# Binding an acidic strand edge on a Rieske domain

A surface that mixes acidic side chains, hydrophobic patches and exposed strand backbone poses a chemical problem: a binder must replace the water around the polar groups while fitting closely against the rest. Here that surface belongs to a Rieske 2Fe-2S domain-containing protein from Chloroflexota, and the binder is an antibody Fv. All structures and binding changes are computed predictions, unconfirmed by measurement.

Target: MISAEIEDSKVVIAHVEGVLYAFDEECTHAGCGLSDGDLDGNIIQCPCHGAEFDIRTGEVTSPPAVEPLKTYQVRVEGDDILIEYEV

Starting design: VH: QVQLQESGPGLVKPSETLSLTCTVSGYSIISLRHLGWIRQPPGKGLEWIGSISSSGRTEYNPSLKTRVTISVDTSKNQFSLKLSSVTAADTAVYYCARLRIIYSISRGRYIIRVSIWGQGTMVTVSS VL: QSALTQPPSASGSPGQSVTISCTGTSSDVGPTDYVSWYQQHPGKAPKLMIYENSKRPSGVPDRFSGSKSGNTASLTVSGLQAEDEADYYCSSRVEGRVVVFGGGTKLTVL

Folding the sequences together gives this model.
């Protein structure tokens, strides 16, 4: 997983089995950085309180988070990574 | 199958405010994410006016910024343009638009295109 | 003057190829980044023909192609047909999320 800074926000880009996913850096529970968490398959676990999310959809899969992660369309274009980002 | 339709007065007096509405059909304005306004004076080229996200965040052409307001009404599936203090130079066809806004990691910059254009509406500024 | 310079006109005979150029005039606006091209018939709204320098939206014939070299983007229309007679505009990002259009090129089919 890597973190990319877009203006004043951060987006995580994860590469899982040949597929790129993009989602917000901040966990929706307490704002902890998800790039420092544990990625197991398509499930990212927040390092602070153990909230879990499906990186494909942003859906919460384990509390204490309630709100889903924002996800973004992401693709490779030559040597570039392009993200449909909303600020 | 997304359709954009401009509406508003075709004639506006100098010094008054030009006000246009774009009605979005076939899709929710929230789902489209990014919308914009472009104009074209008769017989001339295209000029960018500005953009709005479905959350209400705006960005305007610096040459028009002091006179332009773009807003969104999600309950009516509409977004609007207001241009204050108009002169004859503001006579143009006004297009509403659906935008695609993409961020390039390697460039550190946005890439913007108009994916869907409205049909356009002529606004004449005259006494 | 637009930050993107296009020739005011271009022409070709049916079946020929025509290339329309779009050259940046500002250090922060360069067709070498990412350029879009729009076609506009008289009295009609513009239509997206090329985006990201060389990509075609669904429904645009492959006789429309885009490329870039240095600070110049190019739109090439091959196998020229009567319906290709139109105005063509390039566009690029200027700053933040603000777009600039080229001055437009009137393409005439002889």
């Amino acid at each position: 997983m890597i973190s990319a800074e877009i203006e004043d926000s951060k987006v995580v880009i994860a590469h899982v089995e040949g597929v790129l996913y993009a989602f917000d850096e901040e966990c929706t529970h307490a704002g902890c950085g998800l790039s420092d968490g544990d990625l197991d398959g398509n499930i990212i676990q927040c390092p602070c309180h153990g909230a879990e999310f499906d990186i494909r959809t942003g859906e919460v899969t384990s509390p204490p988070a309630v709100e889903p992660l924002k996800t973004y369309q992401v693709r490779v274009e030559g040597d570039d990574i392009l993200i449909e980002y909303e600020v | 199958q997304v359709q954009l339709q401009e509406s508003g007065p075709g004639l506006v007096k100098p010094s008054e405010t030009l006000s246009l509405t774009c009605t979005v059909s076939g899709y929710s304005i929230i789902s489209l994410r990014h919308l914009g306004w472009i104009r074209q004076p008769p017989g001339k080229g295209l000029e960018w006016i500005g953009s709005i996200s479905s959350s209400g965040r705006t960005e305007y052409n610096p040459s028009l910024k002091t006179r332009v307001t773009i807003s969104v009404d999600t309950s009516k599936n509409q977004f609007s343009l207001k241009l204050s203090s108009v002169t004859a130079a503001d006579t143009a066809v006004y297009y509403c638009a659906r935008l695609r806004i993409i961020y390039s990691i390697s460039r550190g910059r946005y890439i913007i295109r108009v994916s869907i254009w409205g049909q356009g509406t002529m606004v004449t500024v005259s006494s | 003057q637009s930050a993107l310079t296009q020739p005011p006109s271009a022409s070709g005979s049916p079946g020929q190829s025509v290339t329309i150029s779009c050259t940046g005039t500002s250090s922060d606006v360069g067709p070498t980044d990412y350029v879009s091209w729009y076609q506009q018939h008289p009295g009609k709204a513009p239509k997206l023909m090329i985006y990201e320098n060389s990509k075609r939206p669904s429904g645009v014939p492959d006789r429309f192609s885009g490329s870039k070299s240095g600070n110049t983007a190019s739109l090439t229309v091959s196998g020229l047909q009567a319906e290709d007679e139109a105005d063509y505009y390039c566009s690029s990002r200027v700053e933040g999320r603000v777009v600039v259009f080229g001055g437009g090129t009137k393409l005439t089919v002889l």

H: and L: mark the antibody's heavy and light chains, and unprefixed residues are the target's. Numbering is sequential along each chain, not by an antibody scheme.

Initially, CDR-H3 pairs its backbone with Ile81 and Ile83 and hydrogen-bonds to Asp80, while CDR-L2 meets Arg75 and Glu77. Each step is compared with the template, the best design so far.

## Step 1: H:Ile105Arg and H:Tyr110His

With H:Ile105Arg and H:Tyr110His, both in CDR-H3, predicted binding worsens. Arginine keeps the backbone bonds but trades packing on Ile13 and Ile83 for Ile2, while histidine preserves tyrosine's contacts with Glu7. A long, charged side chain plausibly suits this hydrophobic patch poorly. The template stands.

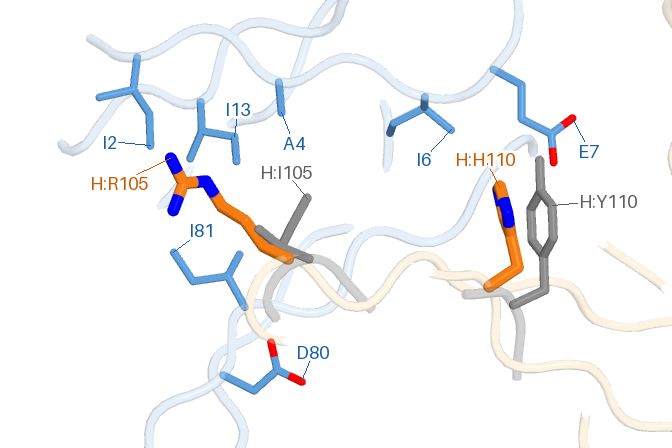
H:Ile105Arg and H:Tyr110His near Ile2, Glu7, Ile13 and Ile81, with old side chains gray, new ones orange and target residues blue. These views use one predicted model apiece and draw its polar contacts as dashes; the text goes by what most predictions agree on, which may be fewer bonds.

## Step 2: H:Arg33Tyr and H:Ser104Phe

H:Arg33Tyr with H:Ser104Phe is predicted to be strongly unfavorable. In the template, the CDR-H1 arginine rests against Glu86 and the CDR-H3 serine hydrogen-bonds to Asp80. The mutant yields no reliable bound structure, so its contacts are unknown, though phenylalanine cannot supply serine's hydroxyl. Neither mutation is kept.

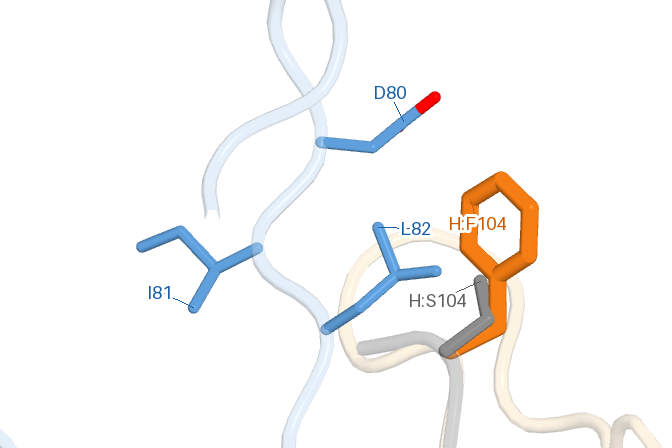
H:Ser104Phe beside Asp80, Ile81 and Leu82.

## Step 3: H:Ile105Trp and L:Lys55Tyr

H:Ile105Trp and L:Lys55Tyr weaken predicted affinity. Tryptophan reaches Ile2 and Ala4 but leaves Ile13 and Ile83, perhaps being too bulky to sit where isoleucine does. In CDR-L2, tyrosine hydrogen-bonds to Glu77 and packs against it, giving up lysine's salt bridge while removing a positive charge near Arg75. Both are dropped.

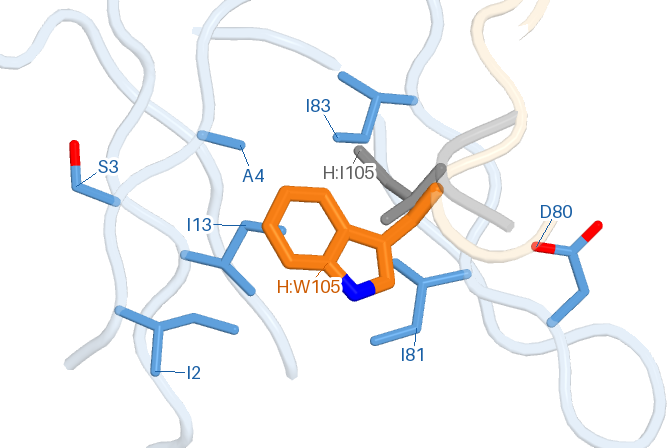
H:Ile105Trp among Ile2, Ala4, Ile13, Ile81 and Ile83.

## Step 4: L:Tyr34Phe and L:Glu52Asn

For L:Tyr34Phe and L:Glu52Asn, modelled binding worsens sharply. The mutations remove the CDR-L1 hydroxyl that bonds to Asp80 and the CDR-L2 charge that pairs with Arg75. Either loss could matter, but the complex cannot be modelled with confidence. The template is unchanged.

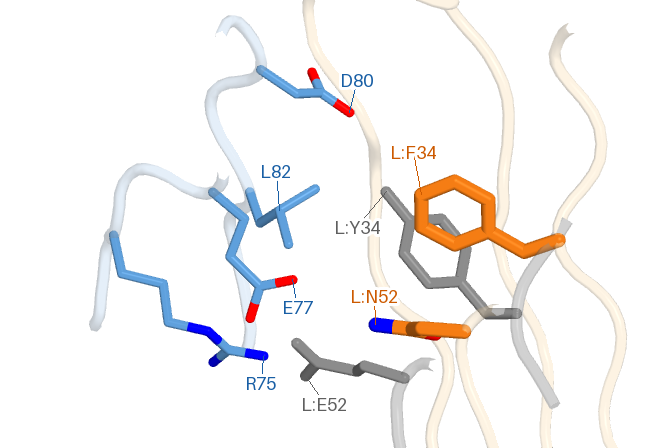
L:Glu52Asn and L:Tyr34Phe near Arg75, Glu77, Asp80 and Leu82.

## Step 5: L:Glu52Asp and L:Arg97Pro

The predicted effect of L:Glu52Asp and L:Arg97Pro is unfavorable. The shorter aspartate still pairs with Arg75 and no longer crowds the negative Glu77, which looks harmless. In CDR-L3, proline loses arginine's packing on Val87 and may alter the loop, making it a plausible source of the cost. The pair is set aside.

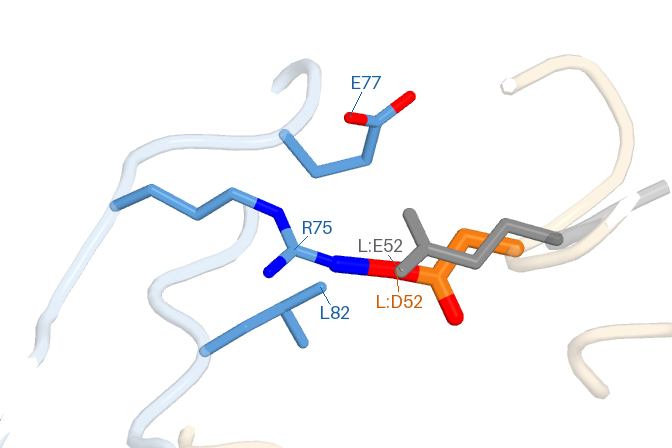
L:Glu52Asp with Arg75, Glu77 and Leu82.

## Step 6: H:Arg33Lys and H:Ile102Asp

H:Arg33Lys and H:Ile102Asp improve predicted affinity. Lysine moves from arginine's contact with Glu86 to a salt bridge with Glu84, and packs on Val87. In CDR-H3, aspartate exchanges packing on Leu82 and Glu84 for a salt bridge with Arg75. Matching these charges probably outweighs the lost packing, though each mutation's share is unknown. This design becomes the template.

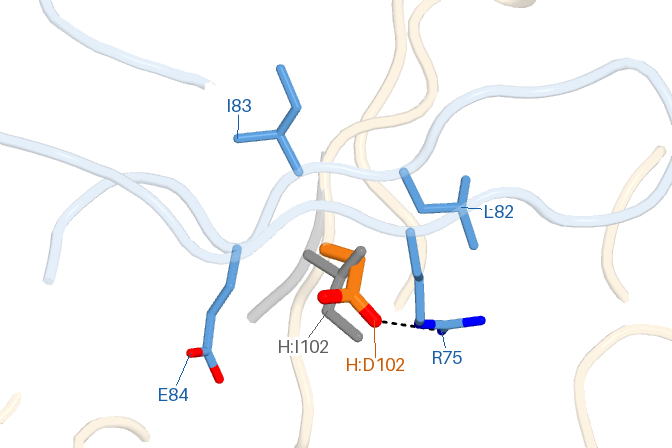
H:Ile102Asp near Arg75, Leu82 and Glu84.

## Step 7: H:Tyr103Thr and H:Ile111Met

With H:Tyr103Thr and H:Ile111Met in CDR-H3, computed binding becomes much worse. Threonine still touches Ile6 and pairs with the Ile83 backbone, and methionine still packs on Leu82. The contacts do not explain the drop, although a small side chain may cover Ile6 less fully than a ring. Neither is retained.

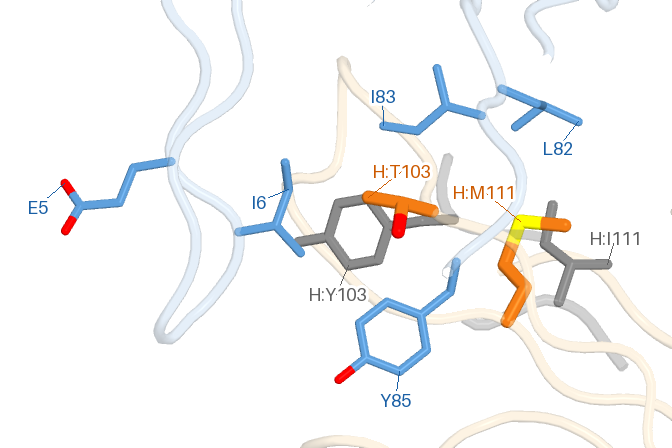
H:Tyr103Thr and H:Ile111Met beside Ile6, Leu82 and Ile83.

## Step 8: H:Asp102Ser and H:Tyr103Arg

H:Asp102Ser with H:Tyr103Arg is highly unfavorable in the prediction. Serine only grazes Arg75, losing the salt bridge. Arginine keeps tyrosine's contacts and bonds to the Glu5 backbone, but elsewhere the H:Lys33–Glu84 and H:Arg57–Glu7 salt bridges disappear. The cost probably reflects this wider loss of charge pairing. The template stays.

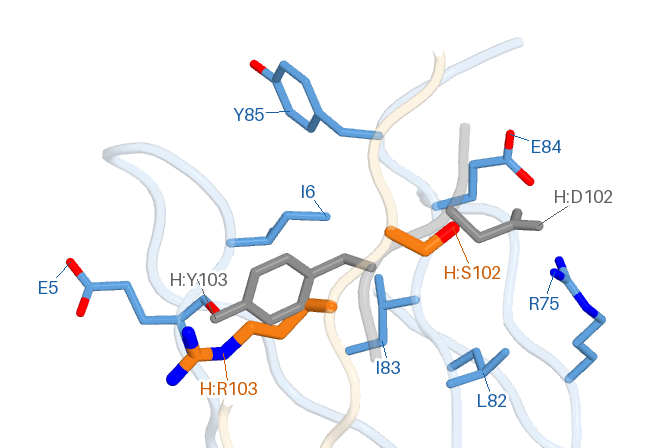
H:Tyr103Arg and H:Asp102Ser near Glu5, Ile6, Arg75 and Glu84.

## Step 9: H:Tyr103Val and H:Ile105Met

H:Tyr103Val and H:Ile105Met lower predicted affinity. Both preserve the old contacts, with valine adding Tyr85 and methionine adding Ala4. Touching more residues need not mean fitting better: losing the ring or introducing a flexible chain could offset those gains. Both are discarded.

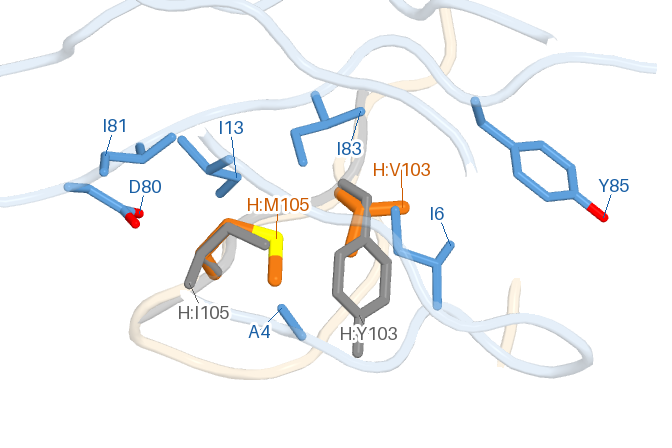
H:Ile105Met and H:Tyr103Val with Ala4, Ile6, Ile13 and Tyr85.

## Step 10: H:Ile105Met and H:Ile111Met

When H:Ile105Met accompanies H:Ile111Met, predicted binding worsens. H:Met105 again adds Ala4, and H:Met111 maintains packing on Leu82, so the contacts offer no clear explanation. Methionine is more flexible than β-branched isoleucine and may cost more to hold in place. The template keeps its isoleucines.

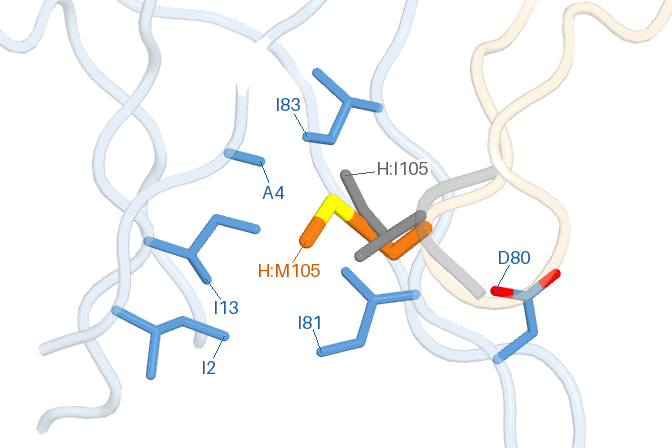
H:Ile105Met near Ala4, Ile13, Ile81 and Ile83.

## Step 11: H:Ser104Asp and L:Lys55Gln

H:Ser104Asp with L:Lys55Gln is computed to be unfavorable. Aspartate replaces a hydrogen bond to Asp80 with a like charge, and H:Ile105 and H:Ser106 also lose their bonds to Asp80. Glutamine makes only faint contact with Glu77, where lysine forms a salt bridge. Both changes seem ill suited to these acids, and neither is kept.

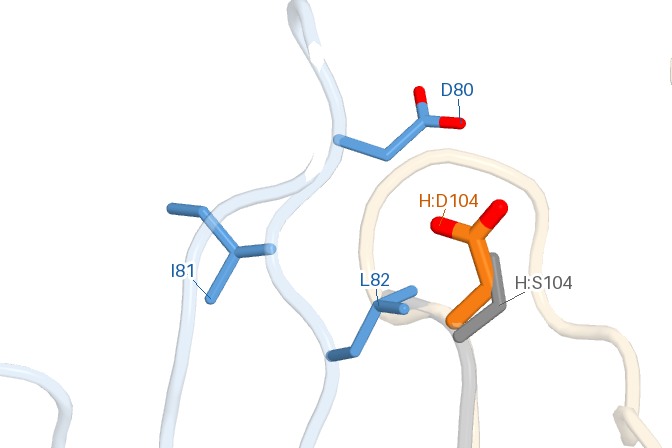
H:Ser104Asp beside Asp80 and Leu82.

## Step 12: H:Arg57Asn and H:Ser106Ala

H:Arg57Asn and H:Ser106Ala leave predicted affinity about where it is. In CDR-H2, asparagine gives up salt bridges to Glu7 and Glu86 and packs on Val87, whose backbone gains a bond from H:Ser53. In CDR-H3, alanine loses the hydroxyl bond to Asp80 but keeps the backbone one. The lost interactions may be modest or compensated. The template is retained.

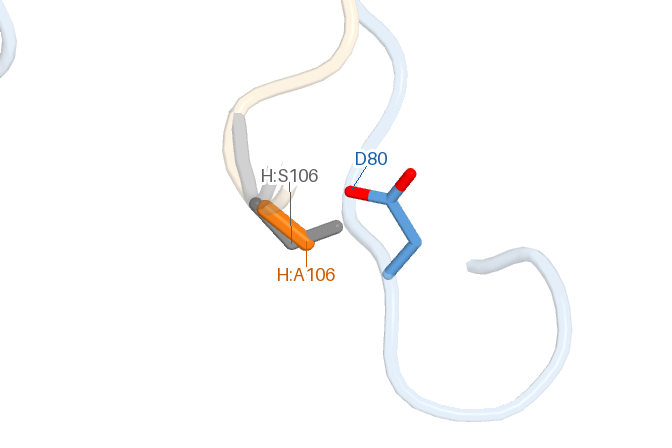
H:Ser106Ala next to Asp80.

## Step 13: H:Ser104Pro and L:Lys55Ile

With H:Ser104Pro and L:Lys55Ile, binding is expected to worsen greatly. Proline packs on Asp80 and Leu82 but has no hydroxyl, and the next two residues lose their backbone bonds to Asp80. Isoleucine touches Glu77 without pairing with its charge. Nonpolar packing appears a poor substitute here, and both mutations are dropped.

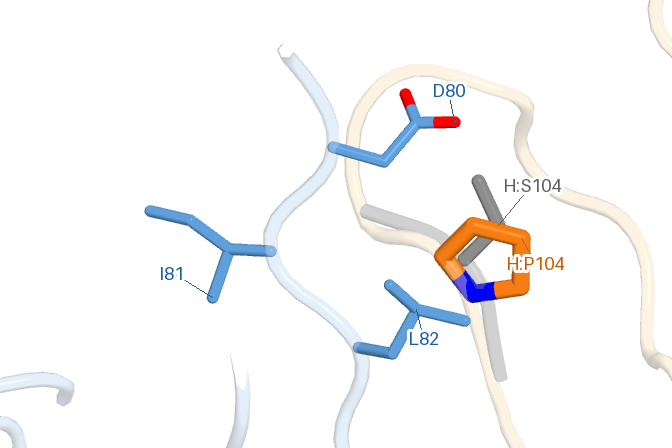
H:Ser104Pro with Asp80, Ile81 and Leu82.

## Step 14: H:Ile105Val and H:Tyr110Phe

The predicted effect of H:Ile105Val and H:Tyr110Phe is favorable. Valine gives up Ile13 but keeps the backbone bonds and packing on Ile81 and Ile83, suggesting that a compact, branched side chain is enough. Phenylalanine loses the hydrogen bond to Glu7 and now packs on Ile6 and Tyr85 as well as Glu7. That broader packing may help, though neither mutation is tested alone. This design becomes the template.

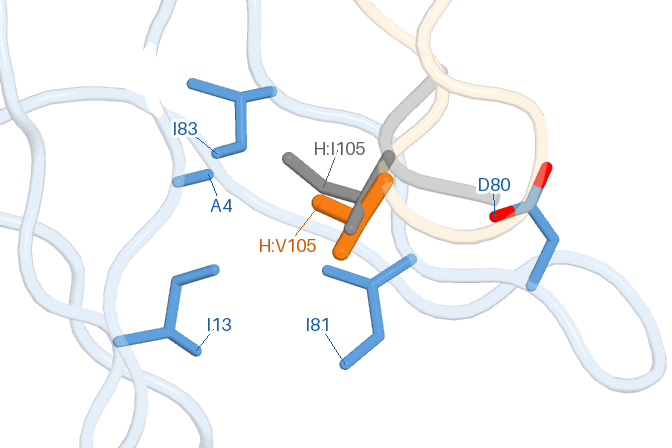
H:Ile105Val among Ile13, Asp80, Ile81 and Ile83.

## Step 15: H:Tyr103Asn and H:Ser104Thr

H:Tyr103Asn and H:Ser104Thr greatly weaken predicted affinity. Asparagine keeps the Ile6 and Ile83 contacts but lacks the bond that tyrosine makes to the Glu5 backbone in this template. Threonine, despite its hydroxyl, only packs on Asp80 and Leu82, and H:Val105 and H:Ser106 lose their bonds to Asp80. Even an added methyl may crowd this turn. Neither is carried forward.

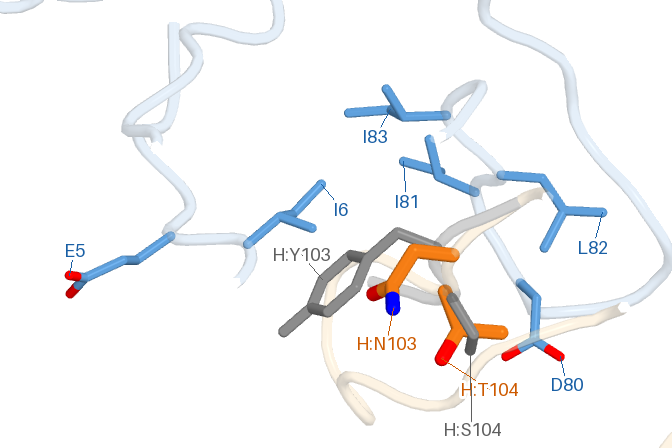
H:Tyr103Asn and H:Ser104Thr near Glu5, Ile6, Asp80 and Leu82.

## Step 16: H:Glu59Leu and H:Ser106Ala

For H:Glu59Leu and H:Ser106Ala, modelled binding worsens. In CDR-H2, leucine removes a negative charge near Glu7 but makes no stable contact itself, while alanine again loses the hydroxyl bond to Asp80. L:Arg97 also lets go of Tyr85, and H:Ile111 of Leu82. Since the alanine appears tolerated in step 12, these indirect losses may matter more. The template stands.

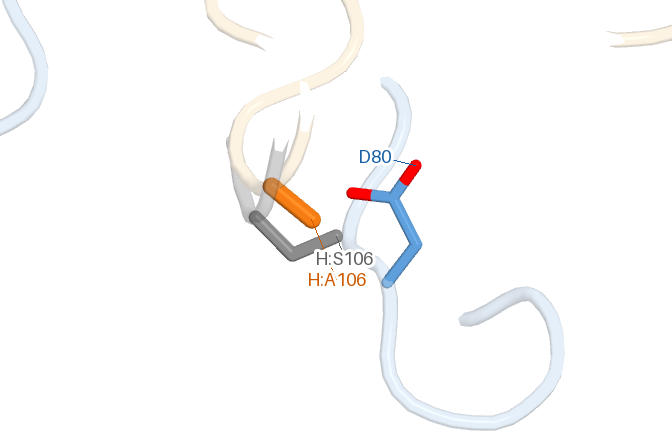
H:Ser106Ala beside Asp80.

## Step 17: H:Arg100Ser and H:Phe110His

H:Arg100Ser with H:Phe110His is predicted to be very unfavorable. Serine loses what is by now only a marginal CDR-H3 contact with Glu84. Histidine stays on Glu7 and Tyr85 but leaves Ile6, and L:Arg97 loses its bond to Tyr85. A smaller, polar ring may fit less well, or the arginine may support the loop. Neither mutation is kept.

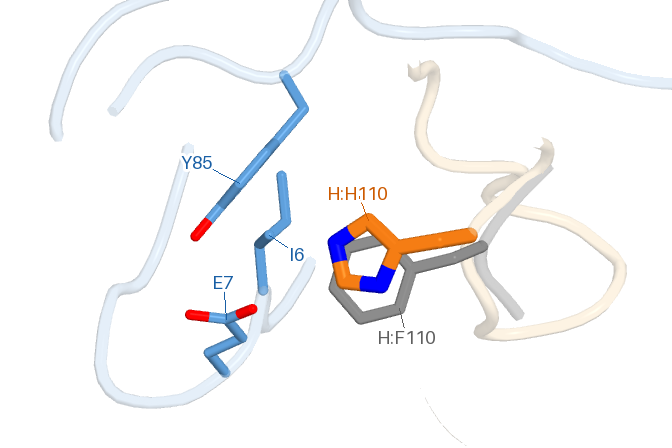
H:Phe110His with Ile6, Glu7 and Tyr85.

## The resulting design

The best design comes from step 14 and carries H:Arg33Lys, H:Ile102Asp, H:Ile105Val and H:Tyr110Phe. It is predicted to bind far better than the starting design, with a confidently modelled interface.

Final design: VH: QVQLQESGPGLVKPSETLSLTCTVSGYSIISLKHLGWIRQPPGKGLEWIGSISSSGRTEYNPSLKTRVTISVDTSKNQFSLKLSSVTAADTAVYYCARLRIDYSVSRGRFIIRVSIWGQGTMVTVSS VL: QSALTQPPSASGSPGQSVTISCTGTSSDVGPTDYVSWYQQHPGKAPKLMIYENSKRPSGVPDRFSGSKSGNTASLTVSGLQAEDEADYYCSSRVEGRVVVFGGGTKLTVL

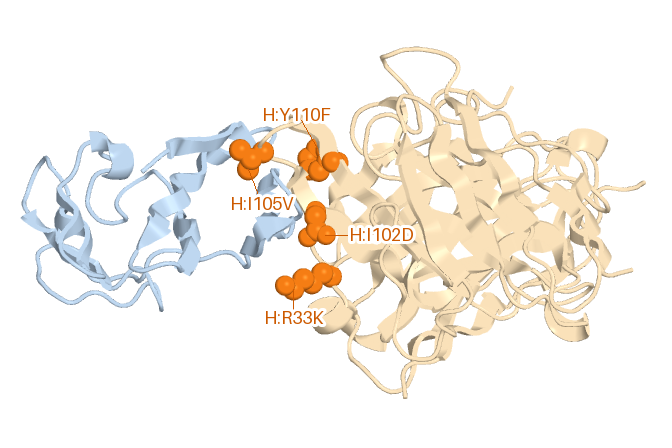
The whole final complex, with the target pale blue, the binder pale orange and side chains that differ from the start as orange spheres.

## What this target wants

The predictions favor a CDR-H3 whose backbone pairs with Ile81, Ile83 and Tyr85, with a small serine at H:104 bonding to Asp80. They favor a compact, β-branched side chain at H:105 against Ile81 and Ile83, and aromatic rings near Ile6: tyrosine at H:103 and phenylalanine at H:110.

Around this core, the favored design matches charges. H:Asp102 and L:Glu52 meet Arg75, H:Lys33 meets Glu84 and Glu86, and L:Lys55 meets Glu77, while L:Tyr34 offers a hydroxyl to Asp80. H:57 and the H:106 hydroxyl appear more negotiable.

The predictions discourage long or bulky side chains at H:105, histidine at H:110, removing the ring at H:103, and replacing H:Ser104 with anything larger, acidic or rigid. Because every step changes two residues, these preferences are inferences from pairs of mutations.